Designing a minibinder against a DUF3992 domain-containing protein

The target is a DUF3992 domain-containing protein from Bacillales, or possibly one domain of it.

Target sequence: MTCKNFNHSCPDRPQEETLTFSNCTPVSGSNPPTSLNTILHVDDEITAVVAFSLENTGDNDIHLTVTFSDGDPAFTNTVEVGSSLAGVFANVREITIHSDGSPITGIFKYQITYTFDV

Starting binder sequence: NFINKKQLKLIVKNIVEYNLKLVKDEEIKKELKEMFEEVLKEIDEQDEISKEFLNEVRSYFKEISKLVQLNQ

Backbone model:
């Protein structure tokens, strides 16, 4: 049995509680926009980790952006037709999608986990 | 010193306001708003937020998710 300091290396941290909300929702963007559609937003005063997948169910590429509450550079990626993107991101502020002028359609599955320091 | 009431209210508000934008059915929106007000009142009634009370909040989250799924 290998124990990497389990008995004493677990720091005496304040006890954390978490709240988790999960859902699955269709998302879309209307043509012709290059406009951003916000598909998830986290209030400035809250800290959250988001696990998600976005499936592209439409006929056009989806451009996804994740912004962060701590000022890190945004994460950007393109979800090609017939593909999916999944990830886990800490300190999420906002997740948006947009197109290059064509309609986009997808399925967004997500889990938001809020953490609290004591 | 677990979660404080202000933080919990902000979390509940964030979830409810987000889901209100997704729901088109006015009766379901009314139900979500009523649940939101009930949860806020219950939070204010707590001296401290306990693990047992957080389980009640988790139950509200499940009901919100269910209502939204039925009405997307």
């Amino acid at each position: 049995m290998t124990c990497k300091n389990f008995n004493h290396s677990c720091p005496d941290r304040p006890q954390e509680e978490t709240l988790t909300f999960s859902n699955c929702t269709p998302v879309s963007g209307s043509n012709p926009p290059t406009s951003l559609n916000t598909i998830l937003h986290v209030d400035d005063e809250i800290t959250a980790v988001v696990a998600f997948s976005l499936e592209n169910t439409g006929d056009n590429d989806i451009h996804l952006t994740v912004t962060f509450s701590d000022g890190d550079p945004a994460f950007t990626n393109t979800v090609e037709v017939g593909s999916s993107l999944a990830g886990v991101f800490a300190n999420v502020r906002e997740i948006t999608i947009h197109s290059d002028g064509s309609p986009i359609t997808g399925i967004f599955k997500y889990q938001i986990t809020y953490t609290f320091d004591v | 010193n677990f979660i404080n009431k202000k933080q919990l209210k902000l979390i509940v508000k964030n979830i409810v306001e987000y889901n209100l934008k997704l729901v088109k059915d006015e009766e379901i929106k009314k139900e979500l708003k009523e649940m939101f007000e009930e949860v806020l009142k219950e939070i204010d009634e707590q001296d401290e937020i306990s693990k047992e009370f957080l389980n009640e909040v988790r139950s509200y989250f499940k009901e919100i998710s269910k209502l939204v799924q039925l009405n997307q």

All structures and changes in binding described here come from prediction, not measurement.

1. What happens when Tyr18, in the binder's first helix, is changed to Ile? Result: The replacement is predicted to boost binding greatly, and this variant becomes the running best. Tyrosine lies against target Ile39 and Tyr110 and hydrogen-bonds to the Ile39 backbone. Isoleucine gives up that bond and rests on target Leu40 and Tyr110, while binder Asn14, Lys21 and Leu22 gain packing against target Tyr114, Thr38 and Ile39, respectively. The smaller nonpolar side chain may let the helix settle more closely onto the target's strands.

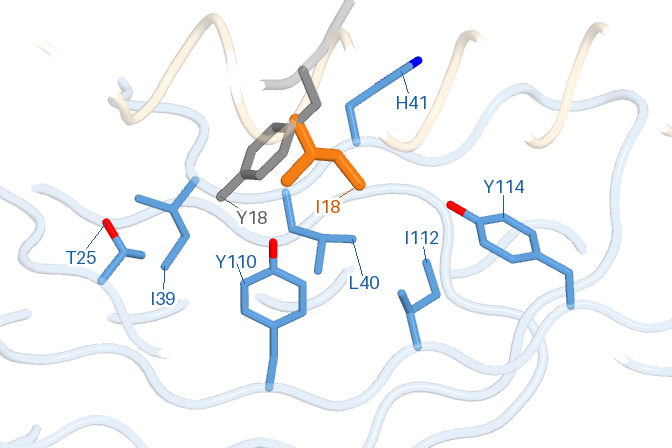
Binder Tyr18 to Ile, with the old side chain in gray, the new one in orange and target residues, including Ile39, Leu40 and Tyr110, in blue. These views use one predicted model apiece and draw its polar contacts as dashes; some don't hold up in repeat predictions, and the text doesn't count them.

2. How does the binder fare with Val39 to Thr in its second helix? Result: The modelled interface is essentially unchanged, and the running best keeps valine. Neither residue makes lasting contact with the target, so the added hydroxyl has no evident partner there.

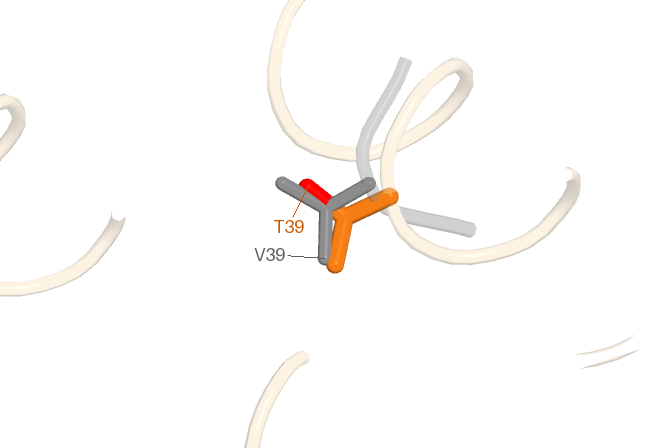
Binder Val39 to Thr, with no target residue near enough to be drawn.

3. What is the effect of Lys24 to Ser in a binder loop? Result: The variant is about level with the running best by the score and is not kept. Lysine only grazes target Ser28, and the shorter serine has no steady contact, which suggests there is little to lose here.

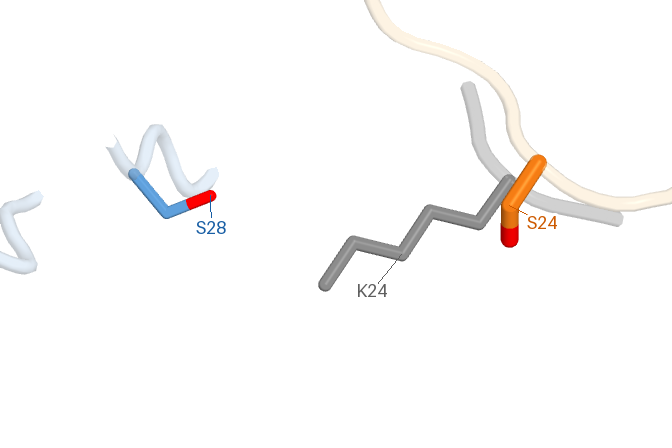
Binder Lys24 to Ser, shown with target Ser28.

4. What follows from Asn19 to Ser in the binder's first helix? Result: The modelled interface deteriorates, so Asn19 stays. Asparagine sits against target Phe21 and hydrogen-bonds to target Asn23, whereas serine loses the bond and only brushes the ring. Although still polar, serine is probably too short to do either job well.

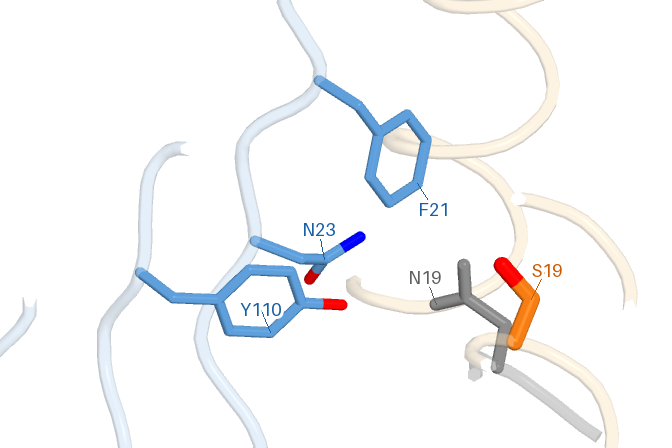
Binder Asn19 to Ser near target Phe21, Asn23 and Tyr110.

5. At the same binder position, what does Asn19 to Trp do? Result: This variant is far inferior to the running best by the score and is set aside. Tryptophan still meets target Phe21 but makes no hydrogen bond to target Asn23. Binder Ile18, Lys21 and Leu22 also lose their packing against target Tyr110, Thr38 and Ile39, perhaps because the bulky ring displaces the helix. Together with the serine variant, this suggests that both the size and the amide of asparagine suit the site.

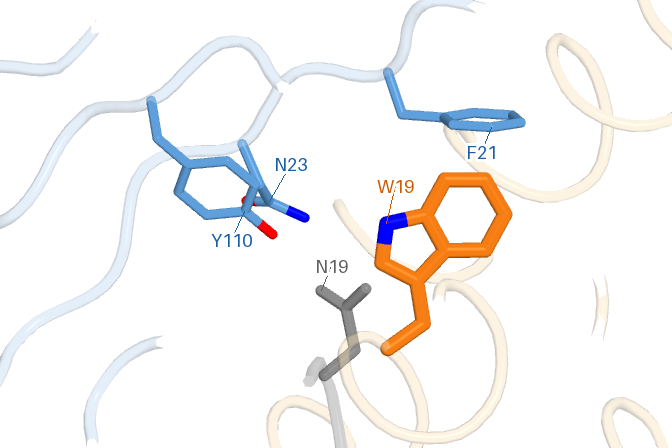
Binder Asn19 to Trp near target Phe21, Asn23 and Tyr110.

6. How do Lys6 to Arg, Ile15 to Val and Leu22 to Gln, all in the binder's first helix, fare together? Result: The modelled interface improves, and all three enter the running best. Arg6 preserves the salt bridge to target Glu45, and Val15 preserves the packing against target Phe21 and Tyr114. Gln22 stays against target Thr25 but lacks leucine's contact with target Ile39. Elsewhere, binder Gln69 gains a hydrogen bond to the backbone of target Cys24, while binder Ile18, Lys21 and Phe61 lose contact with target Leu40, Thr38 and Leu19, respectively. These mixed changes do not clearly explain the gain, and no single replacement can take the credit.

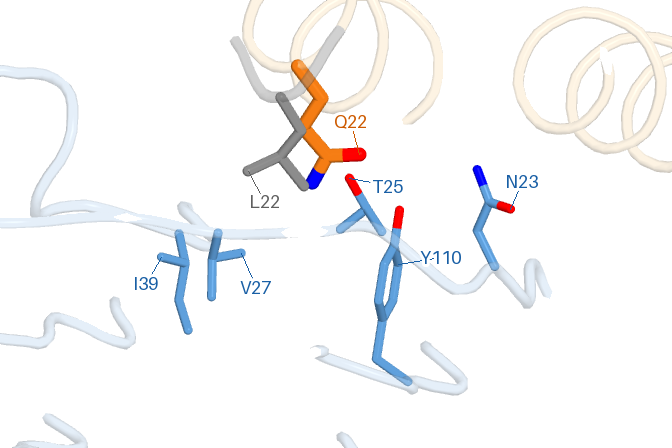
Binder Leu22 to Gln among target residues including Thr25, Ile39 and Tyr110.

7. What comes of Gln69 to Val in the binder's third helix? Result: Predicted binding hardly moves, and the running best stands. Glutamine hydrogen-bonds to target Asn23 and the backbone of target Cys24, both of which valine merely skims. Binder Phe61 meanwhile regains its contact with target Leu19. That packing may offset the loss, or the hydrogen bonds may offer little over bonding to water.

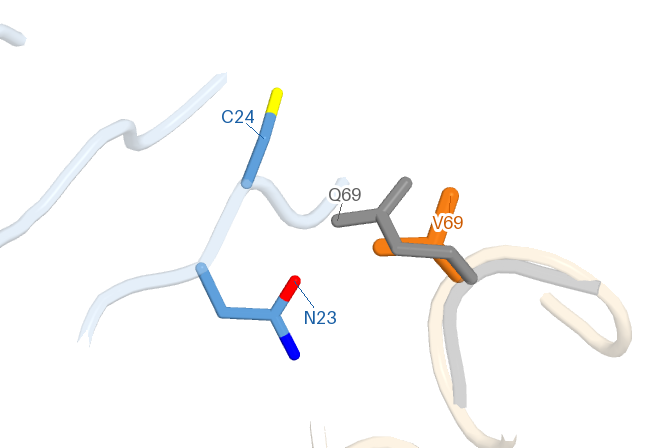
Binder Gln69 to Val beside target Asn23 and Cys24.

8. What happens with Asn1 to Met at the binder's N-terminus, Ala in place of Val15 in its first helix and Arg58 to Gln in its third? Result: The combination is predicted to diminish binding and is not carried forward. Ala15 loses valine's contact with target Phe21 and scarcely reaches target Tyr114. Arg58 forms a salt bridge with target Glu17, bonds to the Thr18 backbone and lies against Leu19, whereas Gln58 only bonds to the backbone of target Thr20. Binder Gln69 also loses its bond to target Cys24. There are gains too: Met1 meets target Glu17, binder Gln7 and Leu8 meet target Phe116, and binder Lys21 bonds to the backbone of target Thr38. The losses at positions 15 and 58 plausibly outweigh these, though their shares cannot be separated.

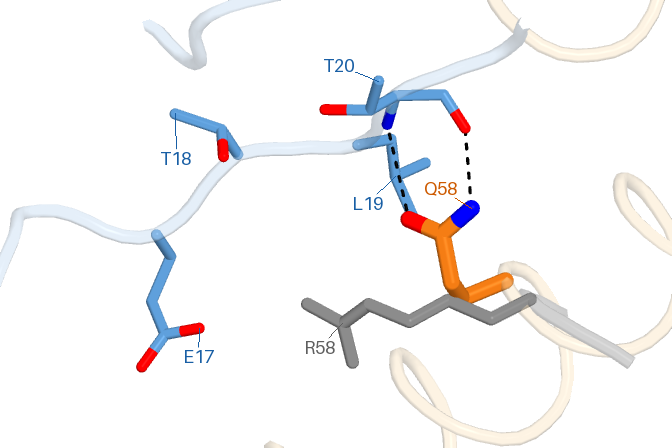
Binder Arg58 to Gln alongside target Glu17, Thr18, Leu19 and Thr20.

9. How does Asn4 to Ala, near the start of the binder's first helix, compare with the running best? Result: It is superior by the score and becomes the new running best. Asparagine has no steady target contact, but alanine rests against target Val118. Binder Ile49 also reaches Val118, and binder Gln7 and Leu8 take over from Ile3 against target Phe116. A small, nonpolar, helix-favoring residue may help the target's hydrophobic C-terminal end nestle against the binder.

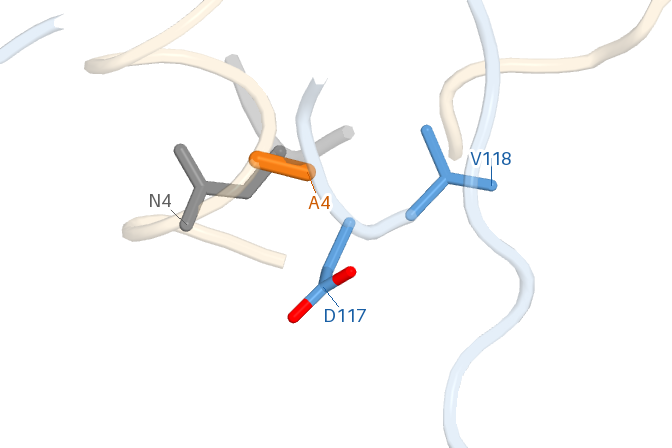
Binder Asn4 to Ala next to target Asp117 and Val118.

10. What is the effect of Gln7 to Met in the binder's first helix, with Leu54 to Asn and Arg58 to His in its third? Result: The modelled interface deteriorates sharply, and the running best is retained. Beforehand, Gln7 touches target Phe116, Leu54 lies against target Glu17, Leu19 and Phe116, and Arg58 engages target Leu19 and the Thr18 backbone. The variant cannot be placed reliably on the target, so its contacts are unknown. A polar asparagine in leucine's largely hydrophobic site is a plausible cause, but the other replacements may contribute.

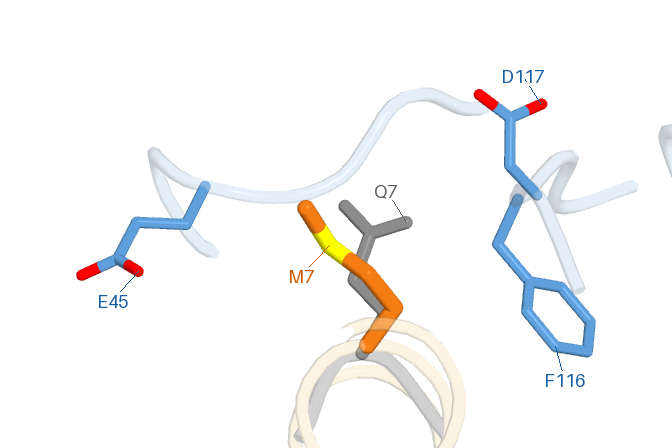
Binder Gln7 to Met, laid onto the earlier design's pose, with target Glu45, Phe116 and Asp117.

11. How does the binder respond to Asp25 to Ser in a loop, Glu31 to Lys in the second helix and Ser65 to Ala in the third? Result: The variant roughly ties with the running best by the score, and none of its replacements is kept. Positions 25 and 31 have no stable target contact before or after. Ala65 still lies against target Phe21 but lacks the hydroxyl that bonds to the backbone of target Ser22, apparently at little cost.

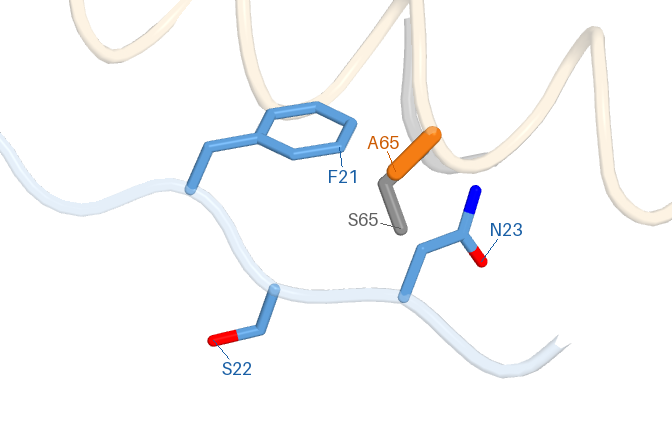
Binder Ser65 to Ala with target Phe21, Ser22 and Asn23.

12. What does Val57 to Phe do in the binder's third helix? Result: It is predicted to diminish binding, so valine remains. Both side chains contact target Leu19, but with phenylalanine present, binder Leu54 and Phe61 lose their hold on that leucine, and Phe61 meets target Thr20 instead. The larger ring seems to crowd its neighbors away from a shared hydrophobic contact.

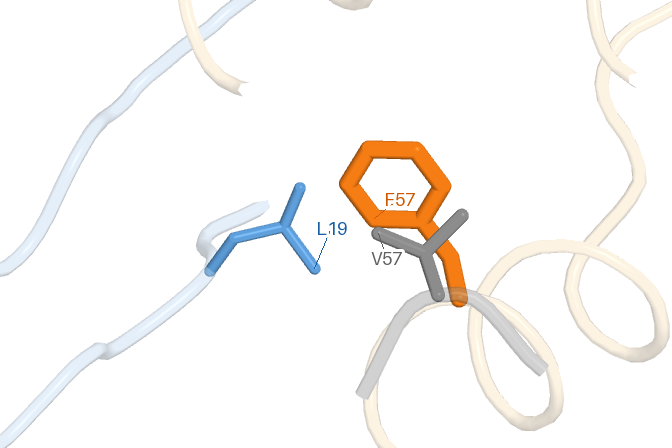
Binder Val57 to Phe beside target Leu19.

13. What follows from Lys51 to Gln, also in the binder's third helix? Result: The modelled interface holds about steady, leaving the running best as it is. Lysine makes only glancing contact with target Gln15 and Glu17, while glutamine hydrogen-bonds to Glu17. The new bond may simply make up for lost attraction between opposite charges.

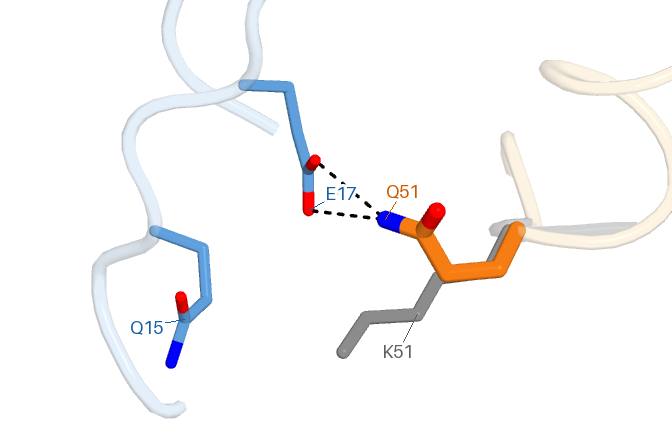
Binder Lys51 to Gln near target Gln15 and Glu17.

14. What happens when Ile11 to Lys in the binder's first helix joins Lys51 to Thr in its third and Gln72 to Met at its C-terminus? Result: Together they are predicted to diminish binding severely, and all are dropped. In the running best, Ile11 sits among target Ile46, Tyr114 and Phe116, Lys51 hardly reaches the target, and Gln72 touches target Thr25 and bonds to the Cys24 backbone. No dependable bound arrangement emerges for the variant. Burying a charge in a hydrophobic patch is costly, which makes Lys11 the likeliest cause, although it is not tested alone.

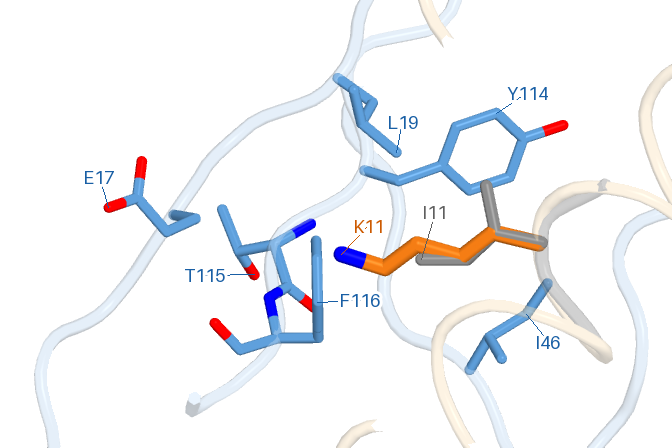
Binder Ile11 to Lys, laid onto the earlier design's pose, with target residues including Ile46, Tyr114 and Phe116.

15. How does Ser65 to Ala fare by itself in the binder's third helix? Result: Predicted binding is much the same, and the running best keeps serine. Again the contact with target Phe21 survives while the hydrogen bond to the backbone of target Ser22 disappears. With the replacement isolated, it is safer to infer that this bond is dispensable.

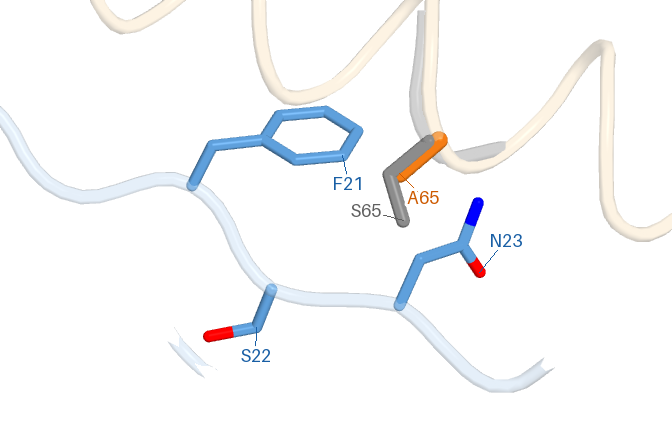
Binder Ser65 to Ala beside target Phe21, Ser22 and Asn23.

16. What comes of Lys30 to Gln and Glu31 to Lys in the binder's second helix, plus Lys51 to Gln in its third? Result: By the score, the variant is on a par with the running best and is not adopted. Positions 30 and 31 make no lasting target contact in either form. Gln51 again hydrogen-bonds to target Glu17, while binder Ala4 loses its contact with target Val118, with no clear net effect.

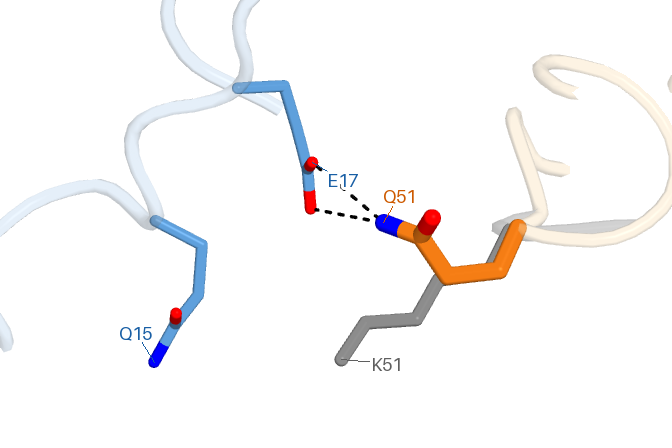
Binder Lys51 to Gln, shown with target Gln15 and Glu17.

17. What is the effect of Gln7 to Phe, Leu8 to Tyr and Asn14 to Trp in the binder's first helix? Result: The variant is far inferior by the score, and the running best stands. Gln7 and Leu8 originally lie against target Phe116, while Asn14 packs against target Ile46 and Tyr114 and hydrogen-bonds to Tyr114 and the backbone of target His41. The variant's position on the target is too uncertain to assign contacts. Three large rings may overfill a close-fitting surface, and losing the asparagine amide may add to the cost.

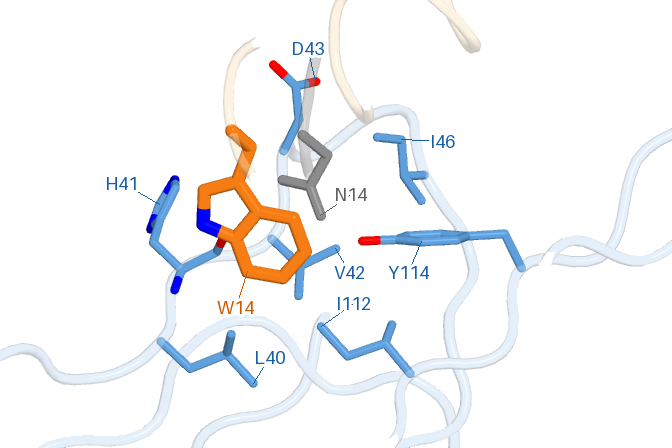
Binder Asn14 to Trp, laid onto the earlier design's pose, with target residues including His41, Ile46 and Tyr114.

18. What does Lys62 to Glu do in the binder's third helix? Result: The modelled interface shows no real change, and the replacement is not kept. Neither side chain engages the target steadily, which probably explains why reversing the charge matters so little.

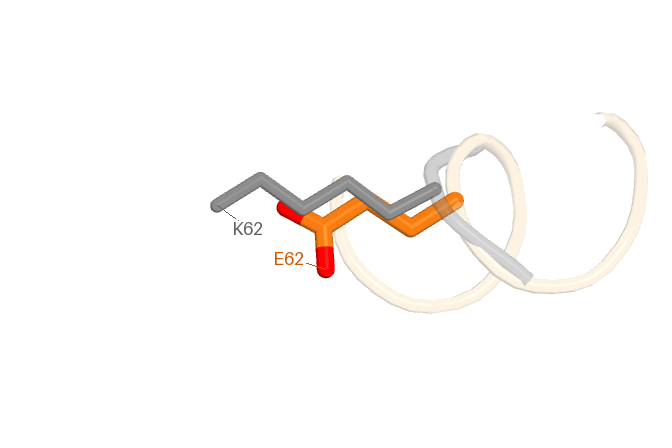
Binder Lys62 to Glu, with no target residue near enough to be drawn.

The best design overall is variant 9, which carries Asn4 to Ala, Lys6 to Arg, Ile15 to Val, Tyr18 to Ile and Leu22 to Gln. It is far superior to the starting binder by the score, and its interface is predicted with confidence.

Final binder sequence: NFIAKRQLKLIVKNVVEINLKQVKDEEIKKELKEMFEEVLKEIDEQDEISKEFLNEVRSYFKEISKLVQLNQ

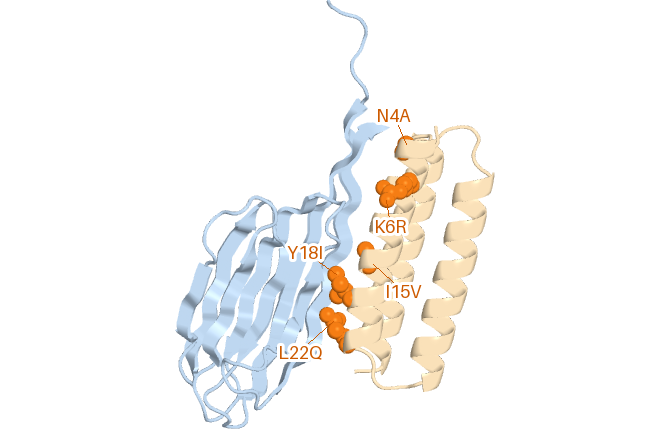
The whole final complex, with the target in pale blue, the binder in pale orange and the side chains that differ from the start as orange spheres.

The predictions favor a binder whose first and third helices lay well-fitted nonpolar side chains across the target's strands. Binder Ile11 covers target Ile46, Tyr114 and Phe116, with binder Gln7 and Leu8 also against Phe116. Binder Val15, Phe61 and Ile64 gather around target Phe21, while binder Leu54, Val57, Arg58 and Phe61 meet target Leu19. The clearest gains come from smaller nonpolar residues: isoleucine at binder position 18, against target Tyr110, and alanine at position 4, against target Val118.

Among the binder's polar residues, the predictions most directly favor Asn19, which bonds to target Asn23. The best design also keeps the hydrogen bonds of Asn14 and a positive charge at position 6 facing target Glu45, though neither is tested in isolation. Side-chain hydrogen bonds from binder positions 51, 65 and 69 appear optional, and the replacements tried at 24, 25, 30, 31, 39 and 62 make little difference.

The predictions disfavor a large aromatic residue at binder position 19 or 57, and a residue as short as serine at 19. Combined replacements also suggest, less certainly, avoiding a charge at 11, a polar residue at 54, alanine at 15, loss of arginine at 58, and bulky rings together at 7, 8 and 14.